Student: The target is barrier-to-autointegration factor B-like, from Haliotis: MAGQREPNDPTTSQKHENFGTNSMKGKLVTALPGIGDTYGANLKKNGYEMASQVLGQFLVLKTNEEDFALWLYKTAKVDEHNAKKCYKALKEWYDRFG

The starting nanobody, numbered sequentially along its chain, is: QVQLVESGGGLVQAGGSLRLSCAASGSISSIDVMGWYRQAPGKQRELVAAILRDGSTIYADSVKGRFTISRDNAKNTVYLQMNSLKPGDTAVYYCNLIRVVRGILDDYWGQGTQVTVSS

Predicted complex (target, then binder):
């Protein structure tokens, strides 16, 4: 949260805090930081509607940031900036609750 | 720490069906992913399907609509129902468990079971 948070960006900041509470069950992919409506729709088209499915890919890729970011790009055209946001949130969840 | 016991492989004709099972025992965390990978001769091992404890599933594009992964959390067992099998599905199928404990990720693998799809 610190260091990455931009002033007056409540959507990204709120998603980051909410995601870090281990409240992933039943959440759509758009609950993930960095994944807005456009990227979320792209993920859904490829079978990734739920946030836990993206978590599954994060784990399958052994938490490797480069591989995860590449997967997000190939699957949903997520840019590097937003892939880093998503990775950071998942890594923080992984470190806290893993 | 974790043992995986696979069953269900074999020889089947194209268009047929097969069901793989994998039971996990030992120290299992609340955060895990169970799944199936496959490796054909001369190829890299690839993810086929995975399932989290909450039932969320992941499938490789090549098997979507034909394969279904499910899990029985009470038995810690994962199943792969393989329908409409094609010769290209011929491979050794490996059960996998990814367990996360205190930020440490551990992989566990079964011995593999051969699936052969004849034309």
């Amino acid at each position: 949260m610190a260091g990455q948070r931009e002033p007056n960006d409540p959507t990204t900041s709120q998603k980051h805090e909410n995601f870090g509470t281990n409240s992933m069950k039943g959440k759509l992919v758009t609950a993930l930081p960095g994944i807005g409506d456009t990227y979320g729709a792209n993920l859904k088209k490829n079978g990734y509607e739920m946030a836990s499915q993206v978590l599954g890919q994060f784990l399958v890729l052994k938490t490797n940031e480069e591989d995860f970011a590449l997967w997000l790009y190939k699957t949903a055209k997520v840019d590097e900036h937003n892939a880093k946001k998503c990775y950071k949130a998942l890594k923080e969840w992984y470190d806290r609750f893993g | 720490q974790v043992q995986l016991v696979e069953s269900g492989g074999g020889l089947v004709q194209a268009g047929g069906s097969l069901r793989l099972s994998c039971a996990a025992s030992g120290s299992i965390s609340s955060i895990d992913v169970m799944g199936w990978y496959r490796q054909a001769p001369g190829k890299q091992r690839e993810l086929v399907a995975a399932i989290l404890r909450d039932g969320s599933t992941i499938y490789a594009d090549s098997v979507k609509g034909r394969f279904t992964i499910s899990r029985d959390n009470a038995k810690n067992t994962v199943y792969l129902q393989m329908n409409s099998l094609k010769p290209g599905d011929t491979a050794v199928y490996y059960c996998n468990l990814i367990r996360v404990v205190r930020g440490i990720l551990d992989d566990y693998w079964g011995q593999g079971t051969q699936v052969t799809v004849s034309s």

Tutor: All the structures and binding outcomes here are computed predictions, not measurements.

Student: The first round edits the binder with Ile58→Arg in CDR2 and Leu105→Ile in CDR3. What happens?

Tutor: Predicted affinity is far lower, so the starting design remains the template, the best so far. Ile58 packs against target Tyr48, Gly56 and Gln57, while Leu105 rests on target Lys62 and hydrogen-bonds through its backbone to target Tyr94. The variant has no reliable pose. A long, charged arginine may suit that packing site poorly, though either edit could be responsible.

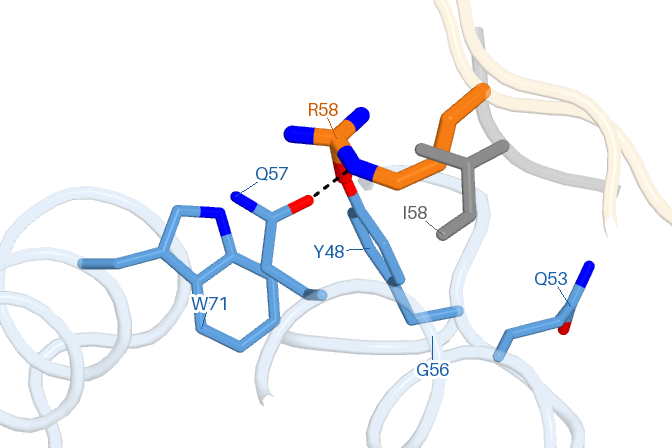
Ile58→Arg near target Tyr48, Gln53, Gly56, Gln57 and Trp71, with the old side chain gray, the new one orange and target residues blue. Dashes in these pictures mark polar contacts in a single prediction; the description keeps to bonds found in a majority of the models.

Student: What about Leu52→Ile in CDR2 with Ile98→Trp in CDR3?

Tutor: The modelled interaction gets much weaker. Leu52 lies against target Ser52 and Gly56, and Ile98 against target Val60, but the variant cannot be placed confidently. Tryptophan's bulk or isoleucine's earlier branch might spoil the fit.

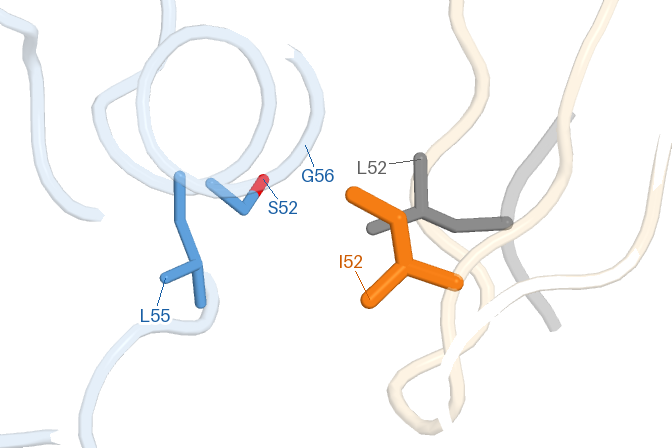
Leu52→Ile beside target Ser52, Leu55 and Gly56.

Student: And Ile58→Pro with Val101→Arg in CDR3?

Tutor: That is far less likely to bind, by the model, and no clear pose emerges. Val101 only grazes target Gly98, so I suspect proline, which shortens the side chain at 58 and constrains the backbone.

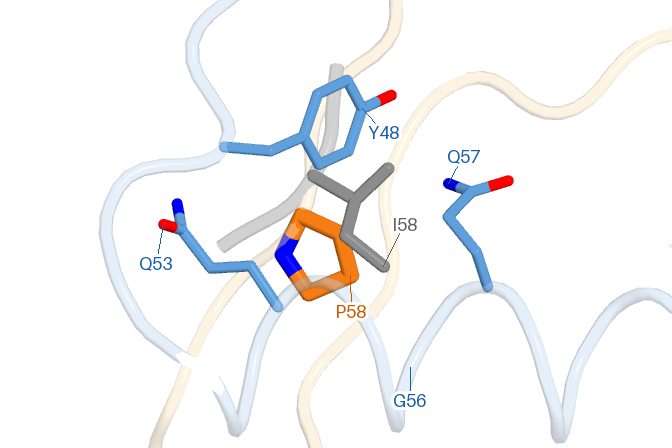
Ile58→Pro beside target Tyr48, Gln53, Gly56 and Gln57.

Student: How do Val33→Ile in CDR1 and Asp54→Asn in CDR2 fare?

Tutor: The modelled interface deteriorates sharply. In the template, Val33 packs against target Leu59 and Asp54 hydrogen-bonds to target Ser52. Adding a carbon and removing a charge seem modest changes, yet the pose becomes uncertain, leaving no contacts to explain why.

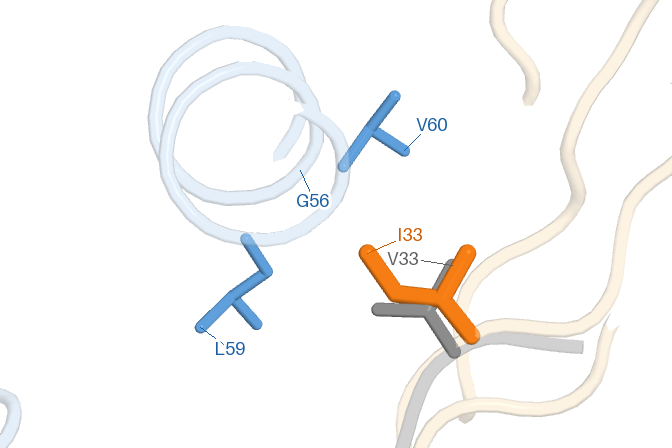
Val33→Ile near target Gly56, Leu59 and Val60.

Student: Suppose those positions get Val33→Ala and Asp54→Glu instead.

Tutor: It is predicted to bind worse. Alanine loses target Leu59, presumably being too short, and the longer glutamate only brushes target Ser52. Binder Asp32, Tyr37 and Asn96 gain hydrogen bonds, but Thr57 loses its backbone bond to target Gln53, and Ile58 and Val100 lose some packing.

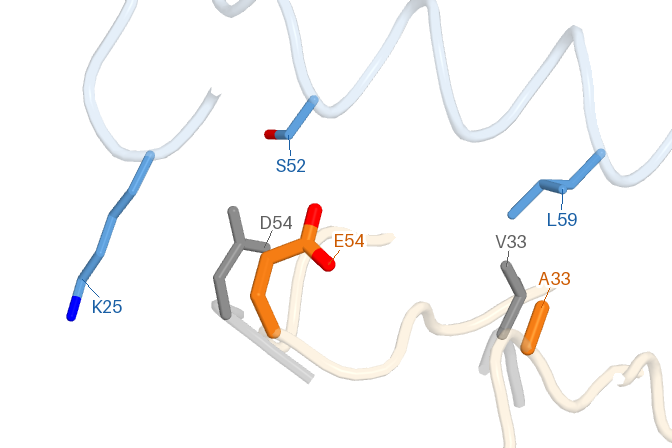
Asp54→Glu and Val33→Ala with target Lys25, Ser52 and Leu59.

Student: What comes of Ile58→Val and Tyr59→Asn, neighbours in CDR2?

Tutor: Predicted affinity is lower. The smaller valine keeps target Tyr48 but trades target Gly56 and Gln57 for Gln53. Asn59, like the tyrosine, scarcely reaches target Tyr48. Binder Asp54 also loses its bond to target Ser52, so the loop may sit less well.

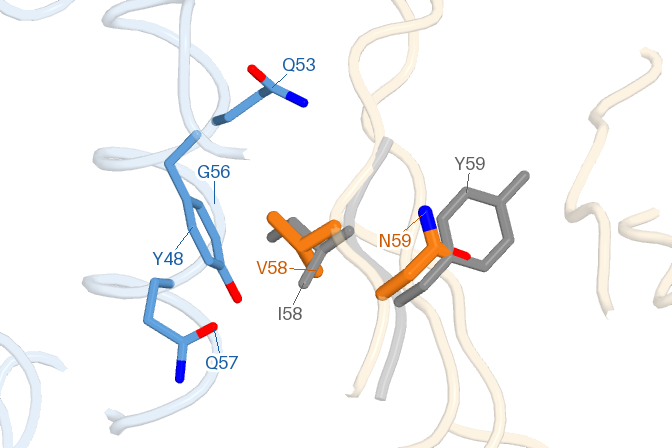
Ile58→Val and Tyr59→Asn near target Tyr48, Gln53, Gly56 and Gln57.

Student: And Tyr59→Leu together with Ile98→Val?

Tutor: By the model, binding becomes much less likely, with no dependable pose. Since Tyr59 makes so little contact, shortening the side chain that meets target Val60 is a plausible cause, though unproven.

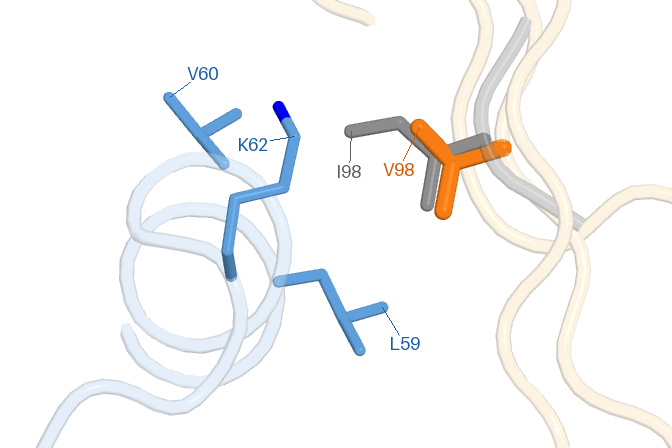
Ile98→Val, laid onto the template's pose, near target Leu59, Val60 and Lys62.

Student: What do Ala50→Thr and Ser56→Thr do in CDR2?

Tutor: They make the modelled interaction far weaker. Ala50 just reaches target Val60, and Ser56 hydrogen-bonds to target Ser52. The variant's placement is unresolved; perhaps a branched threonine crowds one of these spots.

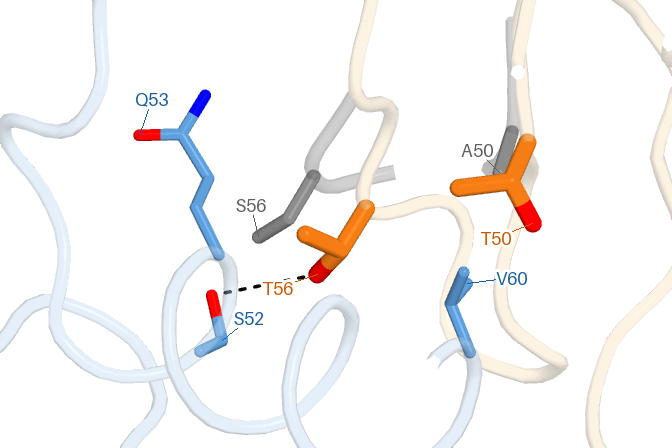
Ser56→Thr and Ala50→Thr with target Ser52, Gln53 and Val60.

Student: How about Thr57→Pro in CDR2 and Ile104→Thr in CDR3?

Tutor: The modelled interface improves, and both edits enter the template. Pro57 keeps the backbone hydrogen bond to target Gln53, while Thr104 remains at the fringe of target Tyr94. These unchanged contacts don't explain the gain. Proline might stiffen the loop in a useful shape, but the edits aren't separated.

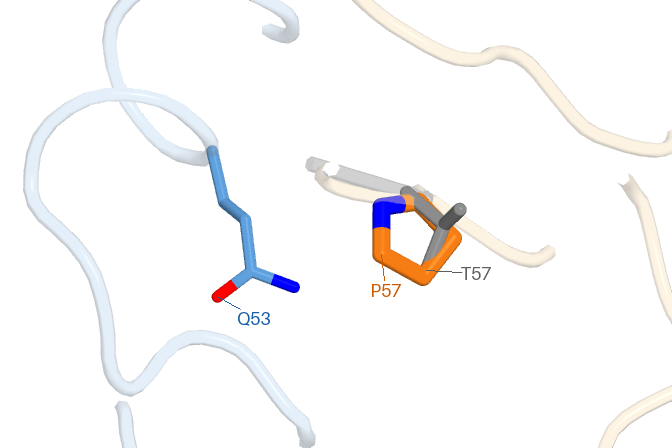
Thr57→Pro beside target Gln53.

Student: On that template, what about Asp54→His and, in CDR3, Arg102→Leu?

Tutor: Predicted affinity falls steeply, and the pose shifts. His54 gives up the bond to target Ser52 and merely skims target Thr21 and Asn22, while binder Ile31 loses target Trp93. Leu102 preserves the backbone bond to target Gly98, which makes histidine the likelier cause.

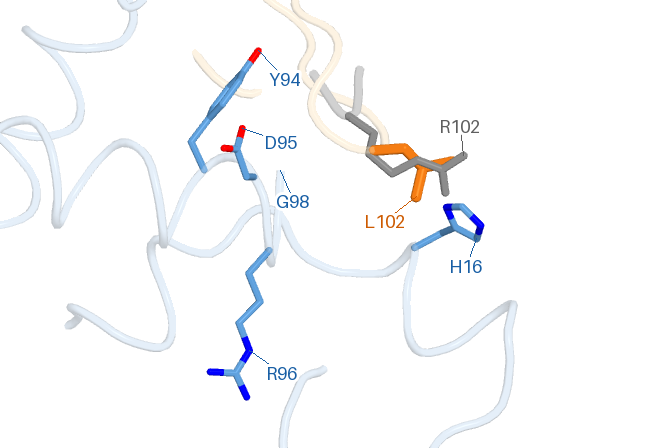
Arg102→Leu near target His16, Tyr94, Asp95, Arg96 and Gly98.

Student: What happens with Ile31→Val in CDR1 and Leu52→Phe?

Tutor: Predicted binding is about the same, so the template stays. Val31 still packs against target Trp93. Phe52 keeps target Ser52 and exchanges target Gly56 for Leu55, apparently swapping one packing contact for a comparable one.

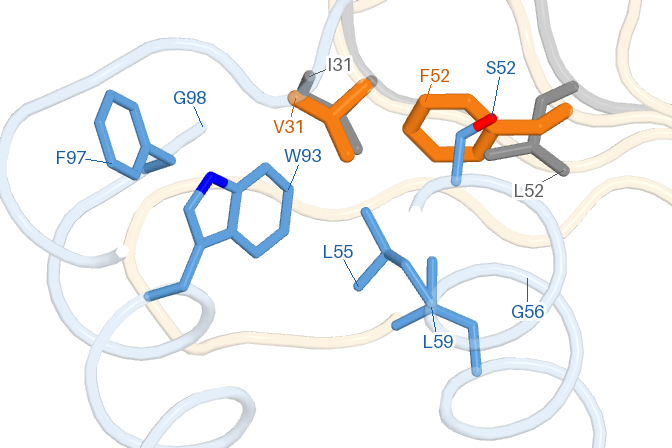
Leu52→Phe and Ile31→Val with target Ser52, Leu55, Gly56, Leu59, Trp93, Phe97 and Gly98.

Student: And Val33→Leu with Ile58→Ala?

Tutor: This variant is predicted to bind much worse and finds no convincing pose. Alanine removes most of the side chain that meets target Tyr48, Gly56 and Gln57, while leucine adds bulk beside target Leu59. Either could disturb a close fit.

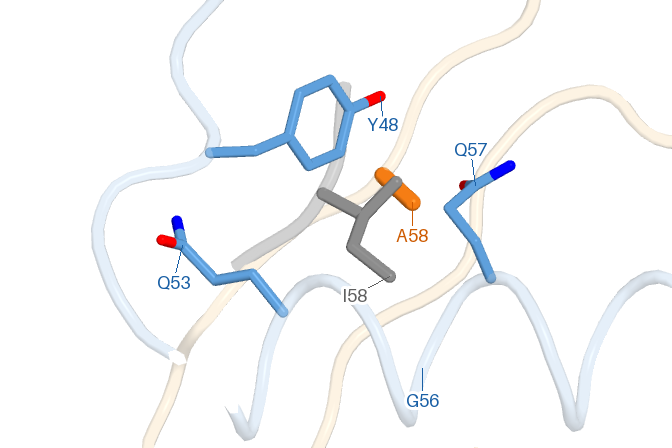
Ile58→Ala beside target Tyr48, Gln53, Gly56 and Gln57.

Student: How does the pair Asp54→Pro and Ser56→Arg do?

Tutor: The modelled interface deteriorates badly. Arg56 forms a salt bridge with target Glu49 and packs against target Met50 and Gln53, and binder Leu52 gains target Leu55. But Pro54 makes no lasting contact, and both edited positions lose their hydrogen bonds to target Ser52, which may outweigh the gains.

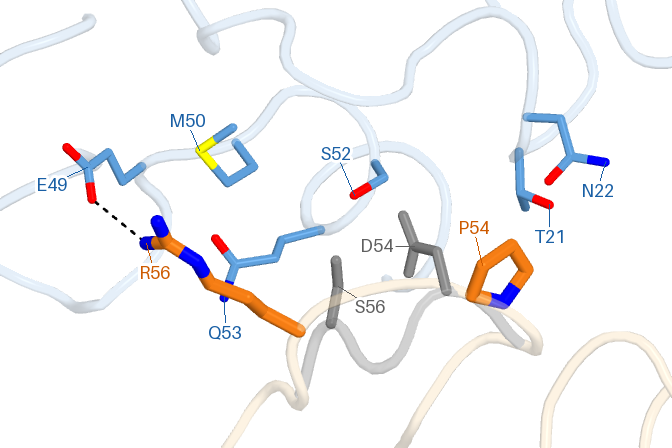
Ser56→Arg and Asp54→Pro with target Thr21, Asn22, Glu49, Met50, Ser52 and Gln53.

Student: What about Leu52→Gln and Ile58→Leu?

Tutor: The model makes this far less likely to bind and cannot settle on a pose. Both original residues pack against target Gly56, whose lack of a side chain allows a close approach. Glutamine adds polarity there and leucine moves a branch, so chemistry or shape could be at fault.

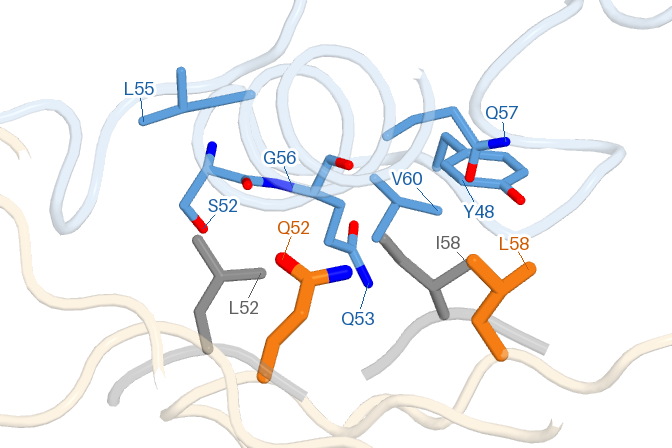
Ile58→Leu and Leu52→Gln with target Tyr48, Ser52, Gln53, Leu55, Gly56, Gln57 and Val60.

Student: And Ile31→Leu with Asp32→Asn, both in CDR1?

Tutor: Predicted affinity is higher, and this becomes the template. Leu31 keeps target Trp93 and also reaches target Leu59, extending the hydrophobic packing. That may account for the gain, though removing the charge at 32 could contribute, even with neither residue there in steady contact.

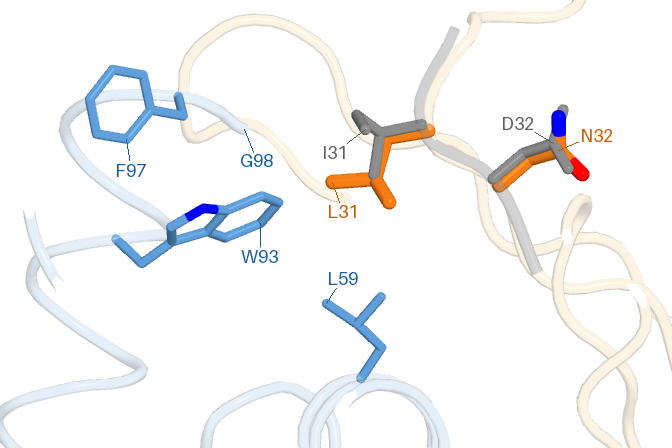
Ile31→Leu and Asp32→Asn near target Leu59, Trp93, Phe97 and Gly98.

Student: What does Ser56→Thr do here, paired with Arg102→Lys?

Tutor: The modelled interaction gets weaker. Thr56 keeps its hydrogen bond and adds packing at target Ser52, and Lys102 keeps the backbone bond to target Gly98. However, binder Leu52 and Asp54 lose target Ser52, and Ile98 moves from target Val60 to Lys62, which binder Asp107 also packs against. The cost seems to lie in this rearrangement.

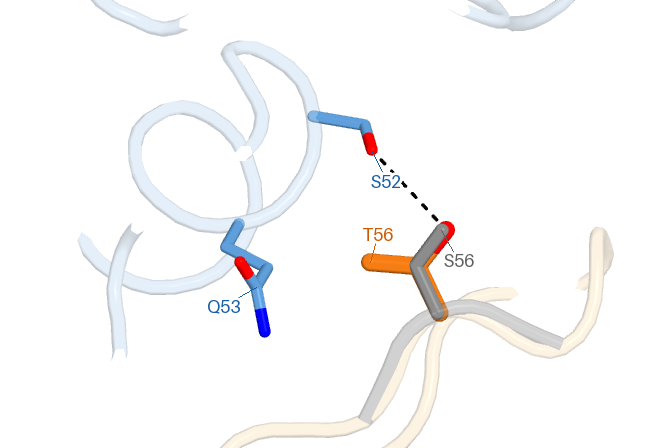
Ser56→Thr beside target Ser52 and Gln53, with the old binder laid onto the new pose.

Student: How about Ile58→Glu and Ile98→Met?

Tutor: Binding is predicted to be far worse, with no trustworthy pose. Glutamate puts a charge where isoleucine packs against target Tyr48 and Gly56, and methionine brings a more flexible chain to target Val60. Both could loosen the packing.

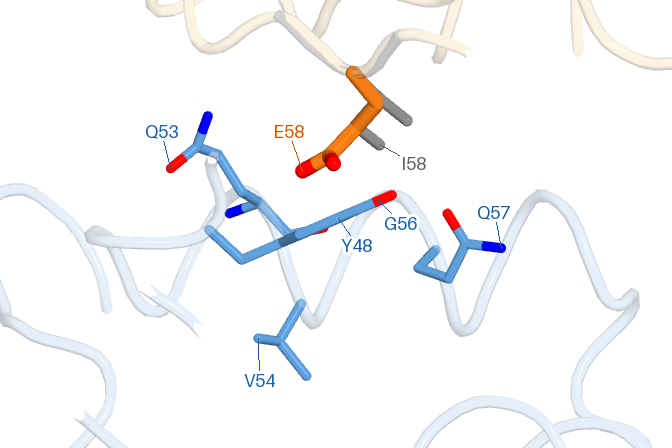
Ile58→Glu, laid onto the template's pose, near target Tyr48, Gln53, Val54, Gly56 and Gln57.

Student: What follows from Arg102→Trp and Leu105→His?

Tutor: It is less likely to bind, by the model. Trp102 packs against target Gly98, and its backbone bond moves to target Phe97. His105 keeps leucine's contacts and adds a hydrogen bond to target Tyr94. Binder Leu31 gains target Phe97, while Val100 loses target Gly98. The contacts don't clearly explain the decline.

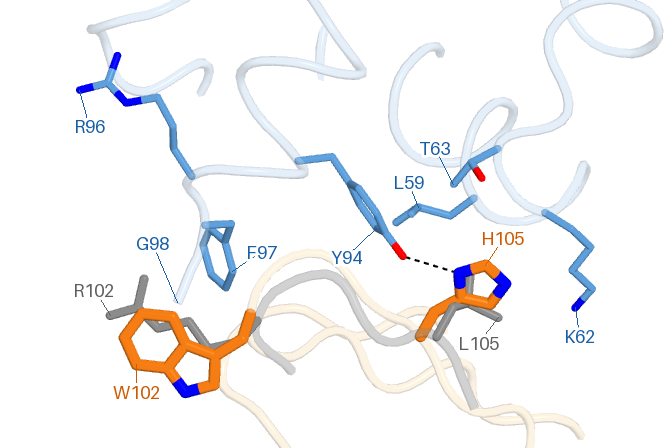
Leu105→His and Arg102→Trp with target Leu59, Lys62, Thr63, Tyr94, Arg96, Phe97 and Gly98.

Student: And Leu31→Tyr with Tyr59→Thr?

Tutor: The modelled interaction gets stronger, and both edits are kept. Yet neither new residue holds a steady contact: position 31 gives up target Leu59 and Trp93, and position 59 its faint touch on target Tyr48. Instead, binder Asn32 gains target Leu59, Leu47 gains target Val60, and Leu52 gains target Gln53. Binder Ser56 and Arg102 lose their bonds to target Ser52 and Gly98, respectively, and Ile98 leaves target Val60. The benefit may be indirect, through how the loops settle.

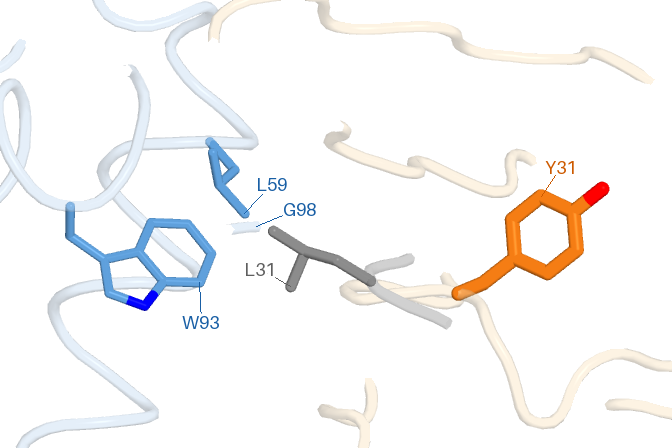
Leu31→Tyr near target Leu59, Trp93 and Gly98.

Student: Which design is best overall?

Tutor: That last one, which has a confident modelled interface and is predicted to bind far better than the start. It carries Tyr31, Asn32, Pro57, Thr59 and Thr104: QVQLVESGGGLVQAGGSLRLSCAASGSISSYNVMGWYRQAPGKQRELVAAILRDGSPITADSVKGRFTISRDNAKNTVYLQMNSLKPGDTAVYYCNLIRVVRGTLDDYWGQGTQVTVSS

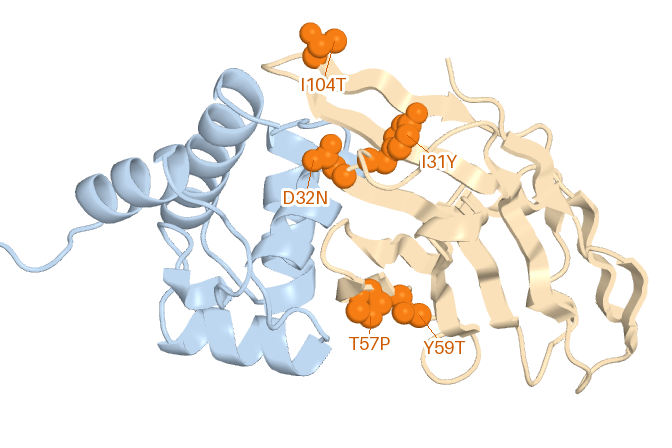
The final complex, with the target pale blue, the binder pale orange and side chains that differ from the start as orange spheres.

Student: So what does this target want from a binder?

Tutor: The predictions favor closely fitted, mostly aliphatic side chains against its helical surface. Binder Leu52 and Ile58 cover target Gln53 and Gly56, with Ile58 also on Tyr48. Binder Val33, Ile98 and Val100 gather around target Leu59, joined by Asn32. Framework Leu47 meets target Val60, and Leu105 lies against target Lys62 and Tyr94.

Polar contacts complete the fit. Binder Asp54 hydrogen-bonds to target Ser52, Lys64 bonds to the backbone of target Asn46, and Asp107 forms a salt bridge with target Lys62. The binder's backbone bonds to target Gln53 at Pro57, to target Phe97 at Arg102, and to target Tyr94 at Gly103 and Leu105.

Since edits always come in pairs, individual blame is uncertain. Still, the predictions favor keeping binder Val33, Asp54, Ser56, Ile58 and Ile98, because every variant altering one fares worse, even with a similar side chain. They argue against charge at 58 and against trading established contacts for new polar ones. The predicted gains come instead from peripheral positions and from a proline that preserves a backbone bond.